# Fitting a helical minibinder to PrtN

Pyocin activator protein PrtN presents a binder with a largely polar site: a short loop and two helical stretches, where charged side chains, amides and backbone groups mix with a few hydrophobic residues. Covering such a surface displaces water, so a binder must repay that cost through packing and new polar interactions.

Target sequence: MKQPTDLPSTAFMLAMRYQSQHIPLADVIKQYMPHLTYDYAHRRATEQSLPFPVFRSDPNSKKSAYLVRVSDLALWLDSVAEQAARDWKNVNE

The starting design is a minibinder of 90 residues that meets the site with two helices.

Starting sequence: GLRTLKKILKKLLQLRAKLIEILTTLAAAGYYYYYLYKYGDDDDISDEDRRRYKRIHDIIVKIAYKLDRILSKINQAMAIVRAAIAAAQA

Modelled complex:
Amino acid sequence: MKQPTDLPSTAFMLAMRYQSQHIPLADVIKQYMPHLTYDYAHRRATEQSLPFPVFRSDPNSKKSAYLVRVSDLALWLDSVAEQAARDWKNVNE
Amino acid sequence: GLRTLKKILKKLLQLRAKLIEILTTLAAAGYYYYYLYKYGDDDDISDEDRRRYKRIHDIIVKIAYKLDRILSKINQAMAIVRAAIAAAQA
């Protein structure tokens, strides 16, 4: 069977979109989880309970911004898409 | 049986979509009032208005917090149903 696509990886496309391998958490929430207020997203960041790892730009400062590695975000987005495809099949086939 | 599990999954997906839509609207309103009280020009808004906008923002955040806990429970229920469907298909 023919491979479904020759498109670049999700991680490559995200790195091109954001011109970086690390994205501020606020931008990730605004783009991909707009249903969360930033206050709540930040609380989840401190608990490491978001669906992807986060880290601070300065690990010794509680005021430094949280960042998300593009590769981790890409893995999460691809996993969401795969689950959505399974759900679609289960409810439509 | 399997057909019932798939119907439950469909209803959970529909419920989740509606809740996400509500939360997205609520989060956008939260950002709007946050911006007004935090960065609003003193020439354009009074001290009383600024305090009112902050109270509205804080209420929005509290409601969003409670609704997000419900979303978490829906996600948990969906995970259980998905596992049951997978087991029934094995």
């Amino acid at each position: 069977m023919k491979q479904p696509t020759d498109l670049p990886s999700t991680a490559f496309m995200l790195a091109m979109r954001y011109q970086s391998q690390h994205i501020p958490l606020a931008d990730v929430i605004k783009q991909y989880m707009p249903h969360l207020t930033y206050d709540y997203a930040h609380r989840r960041a401190t608990e490491q309970s978001l669906p992807f790892p986060v880290f601070r730009s300065d690990p010794n400062s509680k005021k430094s911004a949280y960042l998300v590695r593009v590769s981790d975000l890409a893995l999460w987005l691809d996993s969401v898409a795969e689950q959505a495809a399974r759900d679609w099949k289960n409810v439509n086939e | 049986g399997l057909r019932t599990l798939k119907k439950i999954l469909k209803k959970l997906l529909q419920l989740r979509a509606k809740l996400i839509e509500i939360l997205t609207t609520l989060a956008a309103a939260g950002y709007y009032y946050y911006y007004l009280y935090k960065y609003g020009d003193d020439d354009d808004i009074s001290d009383e208005d600024r305090r009112r906008y902050k109270r509205i923002h804080d209420i929005i955040v509290k409601i969003a917090y409670k609704l997000d806990r419900i979303l978490s429970k829906i996600n948990q229920a969906m995970a259980i149903v998905r596992a049951a469907i997978a087991a029934a298909q094995a």

All structures and outcomes here are computed predictions, and none has been checked by experiment.

The starting interface has two patches. In one, binder residues L23, T24, A27, Y31, Y65 and D68 meet the target's P34–T37 loop and the helix after it. In the other, binder residues K6, L9, K10, L13, R82, I85 and Q89 meet the target's C-terminal helix at Q83, D87, N90 and V91. Each trial makes one mutation in the incumbent, the best binder so far, and is judged against it.

## The middle of the binder's second helix

Trial 1. What happens when K54R exchanges one positive side chain for another in the second helix?

Result: Predicted affinity is about the same, and the incumbent stays. Neither lysine nor arginine makes a lasting contact with the target here, so the exchange probably has little to act on.

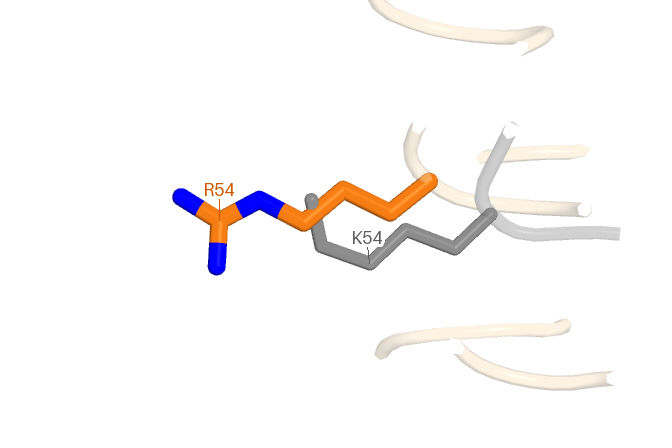
Close-up of K54R, with the old side chain gray and the new one orange; target residues, blue in these close-ups, are too distant to be drawn here. In every panel, a dashed line is a polar contact in that particular model; the text goes by what most predictions agree on, which may be fewer bonds.

Trial 2. How does L71Q, which puts an amide in place of a hydrocarbon side chain, affect the design?

Result: The mutation is expected to reduce affinity and is set aside. Both residues only graze target H35, so the contacts do not explain the loss. Leucine may help the binder's own helices pack together.

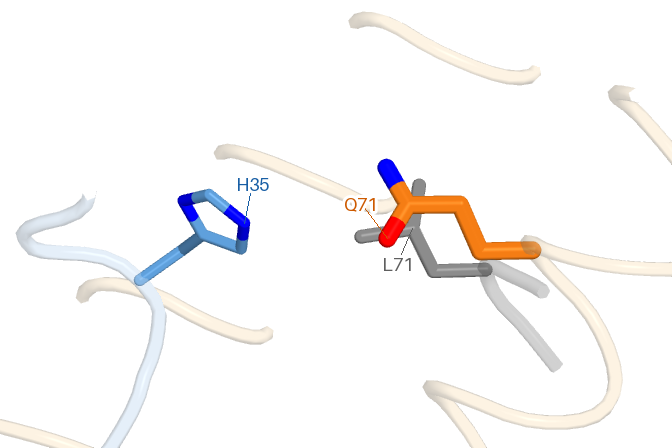
L71Q beside target H35.

## Along the target's C-terminal helix

Trial 3. What follows from L13G, which removes a side chain from the first helix?

Result: A large predicted loss follows. Binder L13 rests against target D87, whereas the glycine variant cannot be placed reliably on the target. Glycine offers no side chain for packing and makes helices more flexible, and either effect could contribute.

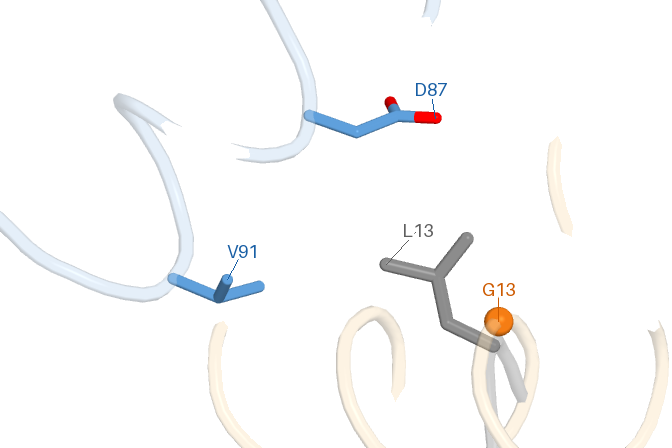
L13G laid onto the incumbent's pose, with target D87 and V91.

Trial 4. What does proline do at the same position, in L13P?

Result: It is expected to reduce affinity sharply. The leucine that lies against target D87 is gone, and no dependable bound arrangement emerges. Proline is nonpolar, but it lacks the backbone NH that a helix uses for hydrogen bonding and may distort this segment.

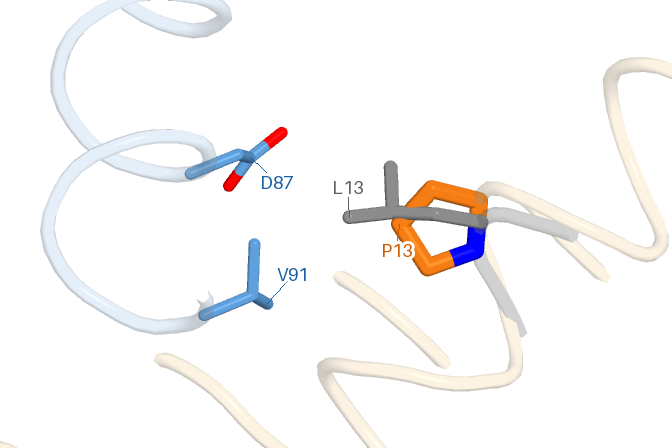
L13P overlaid on the incumbent's pose, near target D87 and V91.

Trial 5. How does the design respond to I85H, near the end of the second helix?

Result: The predicted loss is large. Binder I85 packs against target N90, but with histidine the binder's placement becomes uncertain. A flat, polar ring may be a poor substitute for isoleucine's branched hydrocarbon, even opposite a polar target residue.

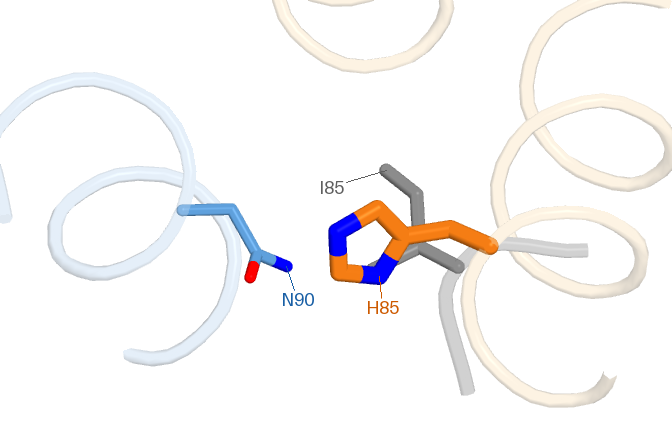
I85H laid onto the incumbent's pose, with target N90.

Trial 6. What is the effect of R82S, which puts a small hydroxyl side chain in the second helix?

Result: Affinity is expected to fall steeply. Binder R82 lies against target Q83 and forms a salt bridge with target D87, while the serine variant has no convincing bound model. Serine has neither arginine's reach nor its charge, which plausibly accounts for the loss.

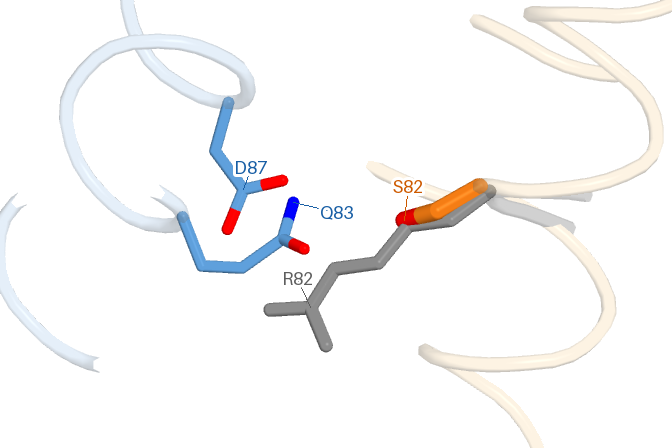
R82S superimposed on the incumbent's pose, with target Q83 and D87.

Trial 7. What comes of L13K, which gives position 13 a long, positive side chain?

Result: This is a large predicted loss, so the starting design remains the incumbent. Lysine might seem a natural partner for target D87, which leucine touches, yet the variant finds no reliable placement. Taken with glycine and proline, this suggests that position 13 needs hydrophobic bulk compatible with a helix. A nearby opposite charge does not guarantee a useful salt bridge.

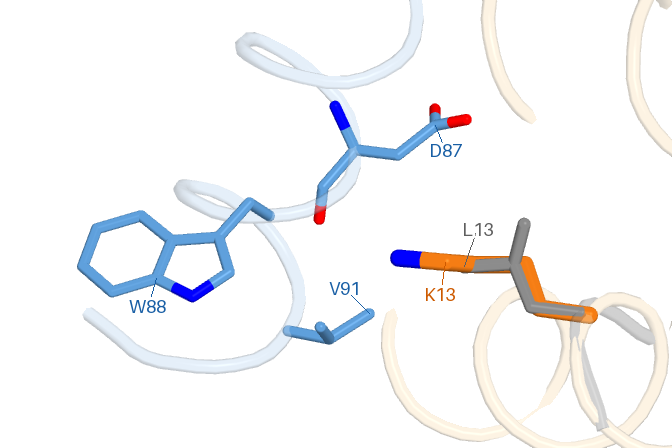
L13K laid onto the incumbent's pose, with target D87, W88 and V91.

## Across the loop patch and the C-terminal patch

Trial 8. What happens when Y31N replaces an aromatic ring with a short amide in the first helix?

Result: The mutation is expected to enhance affinity, and this variant becomes the incumbent. Like tyrosine, binder N31 hydrogen-bonds to the backbone of target Y38 and packs against that residue. Binder A27 also gains a contact with target L36. The shorter side chain may let the helix settle closer to the loop while preserving the hydrogen bond.

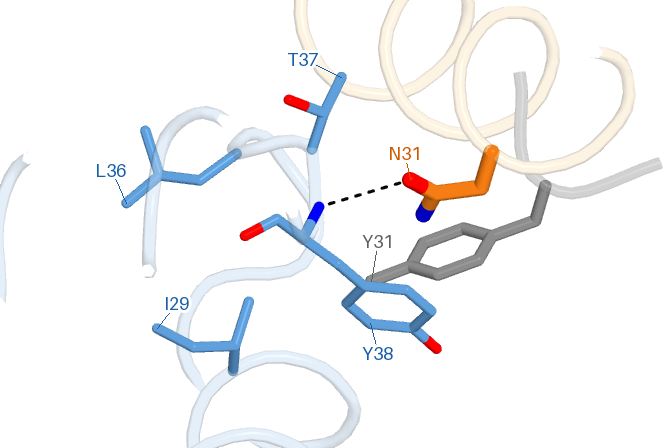
Y31N among target I29, L36, T37 and Y38.

Trial 9. Back in the second helix, how does R82P fare?

Result: It brings a large predicted loss. Arginine's salt bridge to target D87 and its packing against Q83 disappear, and proline only skims target D87 and N90. Binder K6 loses contact with target N90, as does binder Y65 with target R43. Binder R16 now pairs with target D87 and binder L9 reaches target N90, but these contacts apparently cannot compensate. Proline may also bend the helix.

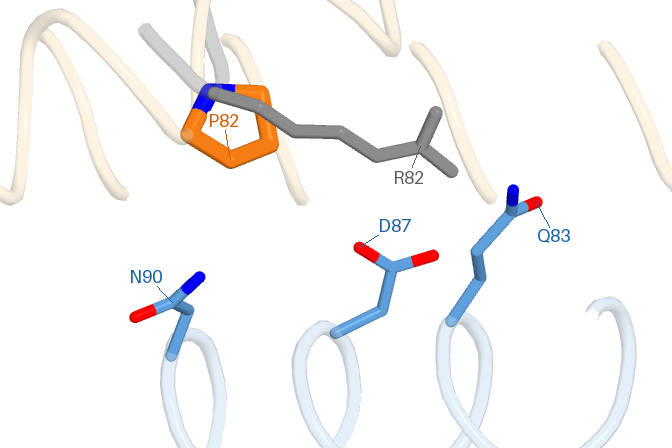
R82P with target Q83, D87 and N90.

Trial 10. What about R82L, which offers a hydrophobic residue that readily forms helices?

Result: Leucine is expected to reduce affinity greatly. Arginine's contacts with target Q83 and D87 give way to an uncertain bound arrangement. Since serine, proline and leucine all do badly, helix disruption alone is an unlikely explanation. The shared problem appears to be the removal of a long, positive side chain.

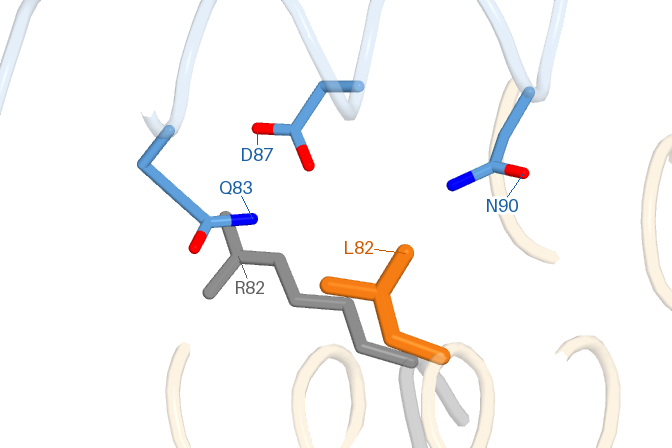
R82L near target Q83, D87 and N90.

Trial 11. How does L9R, which adds a charge early in the first helix, change the prediction?

Result: The outcome is a large predicted loss. In the incumbent, binder L9 sits against target V91, a pairing of two hydrocarbon side chains. The arginine variant cannot be positioned with confidence, perhaps because its charged group is costly to shield from water beside valine.

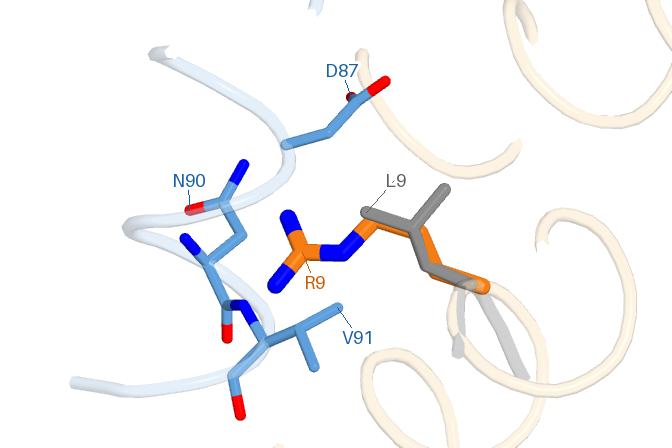
L9R overlaid on the incumbent's pose, with target D87, N90 and V91.

Trial 12. What does A27L do by enlarging a first-helix side chain that faces the loop?

Result: It is expected to reduce affinity severely, leaving Y31N as the only mutation carried forward so far. Leucine touches target H35, L36 and T37 just as alanine does, but binder N31 loses both its hydrogen bond and its packing with target Y38. The extra bulk probably props the helix away from the target, disturbing an interaction one turn along.

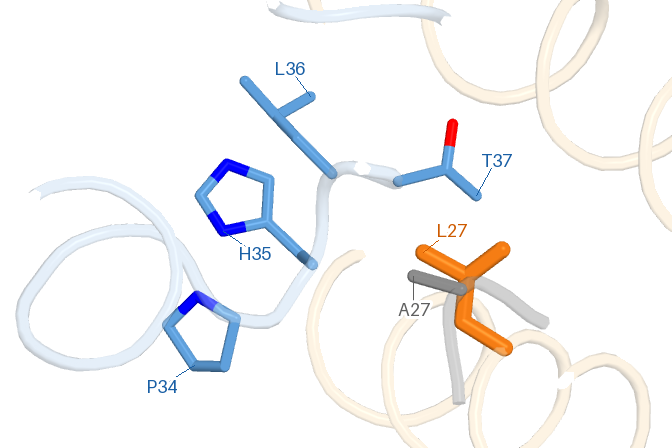
A27L against target P34, H35, L36 and T37.

## The loop backbone and the edges of the site

Trial 13. What is the effect of A64N, which introduces an amide into the second helix?

Result: There is a predicted gain, and A64N joins Y31N in the incumbent. Alanine has no persistent contact with the target, whereas asparagine hydrogen-bonds to the backbone of target H35 and T37 and packs against T37. An amide can both donate and accept hydrogen bonds, which suits a loop with available backbone groups. These bonds seem to outweigh a lost contact between binder T24 and target H35.

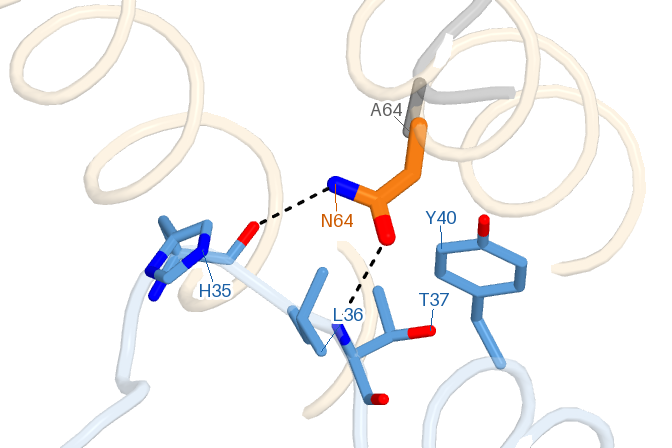
A64N with target H35, L36, T37 and Y40.

Trial 14. With binder N64 in place, what happens when N31Y restores tyrosine?

Result: The reversal gives a predicted loss, so N31 stays. In this incumbent, asparagine hydrogen-bonds to the backbone of target Y38. Tyrosine bonds to the backbone of both target L36 and Y38 and packs against T37 and Y38, so the contacts alone do not explain the outcome. Both comparisons at position 31 favor asparagine, possibly because the ring is harder to accommodate.

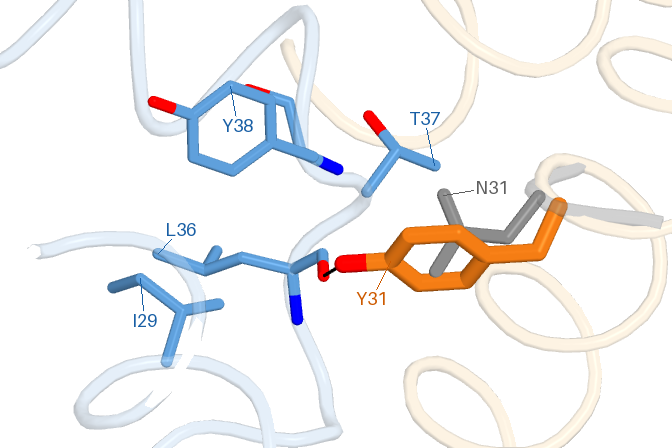
N31Y among target I29, L36, T37 and Y38.

Trial 15. How does Y65K, from aromatic to positively charged, play out in the second helix?

Result: Expected affinity is essentially unchanged, and the mutation is not kept. Lysine lies against target Y40 as tyrosine does, and binder D68 adds a contact with target L36. The hydrocarbon part of lysine may supply enough surface to stand in for the ring.

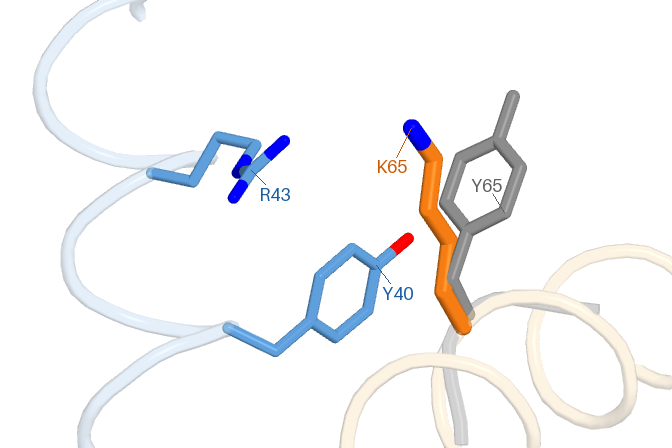
Y65K beside target Y40 and R43.

Trial 16. What follows when L23M swaps a branched hydrophobic side chain for an unbranched one in the first helix?

Result: Methionine is expected to enhance affinity and is carried forward. Both residues pack against target H35, and the new contacts appear elsewhere: binder V61 with target D39, binder N64 with target L36, and binder I85 with target N90. Methionine's flexibility may allow the whole binder to seat more closely.

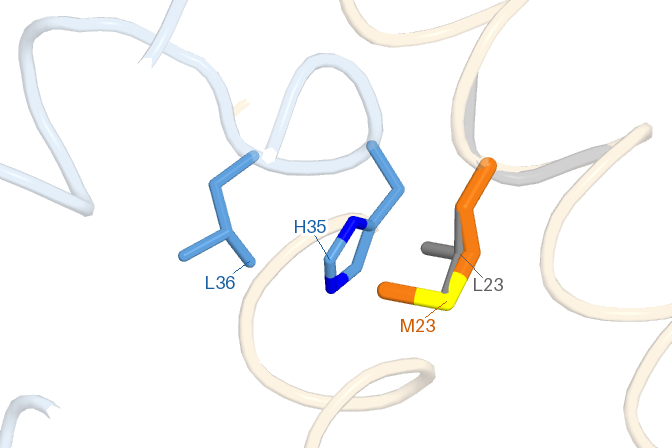
L23M with target H35 and L36.

Trial 17. What does Q89H do at the tip of the second helix?

Result: It makes no appreciable predicted difference, and the incumbent stands. Binder Q89 hydrogen-bonds to target N90 in the starting design but only brushes it in the incumbent, as does histidine. So marginal a contact probably contributes little.

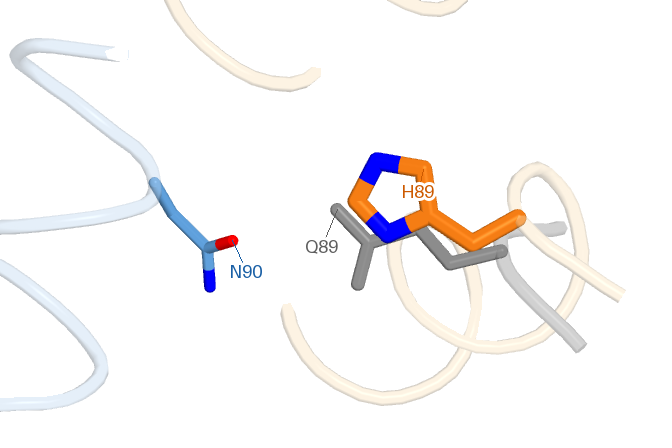
Q89H beside target N90.

## The whole interface

The best design combines L23M, Y31N and A64N. It shows a large predicted gain over the start, and its interface is modelled with confidence.

Final sequence: GLRTLKKILKKLLQLRAKLIEIMTTLAAAGNYYYYLYKYGDDDDISDEDRRRYKRIHDIIVKINYKLDRILSKINQAMAIVRAAIAAAQA

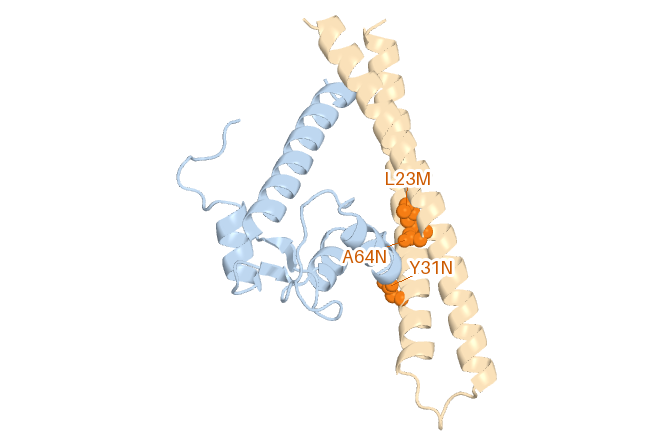
The final complex, with the target pale blue, the binder pale orange and the side chains changed by L23M, Y31N and A64N shown as orange spheres.

At the target's loop, the predictions favor a close fit with hydrogen bonds to the backbone. That means short amides at binder positions 31 and 64, a small residue such as alanine at 27, and flexible, hydrophobic methionine at 23 against target H35. Nearby, binder D68 hydrogen-bonds to target Y40 and forms a salt bridge with target R44 in the final model, although no trial tests its contribution.

At the target's C-terminal helix, they favor aliphatic side chains at binder positions 9, 13 and 85, together with arginine at 82 to pair with target D87. Leucine is also preferred to glutamine at binder position 71, while positions 54, 65 and 89 each tolerate the one substitution tried.

The changes to avoid in the binder, according to these predictions, are added bulk at 27 or 31, positive charge at 9 or 13, glycine or proline at 13, histidine at 85, and the loss of arginine at 82.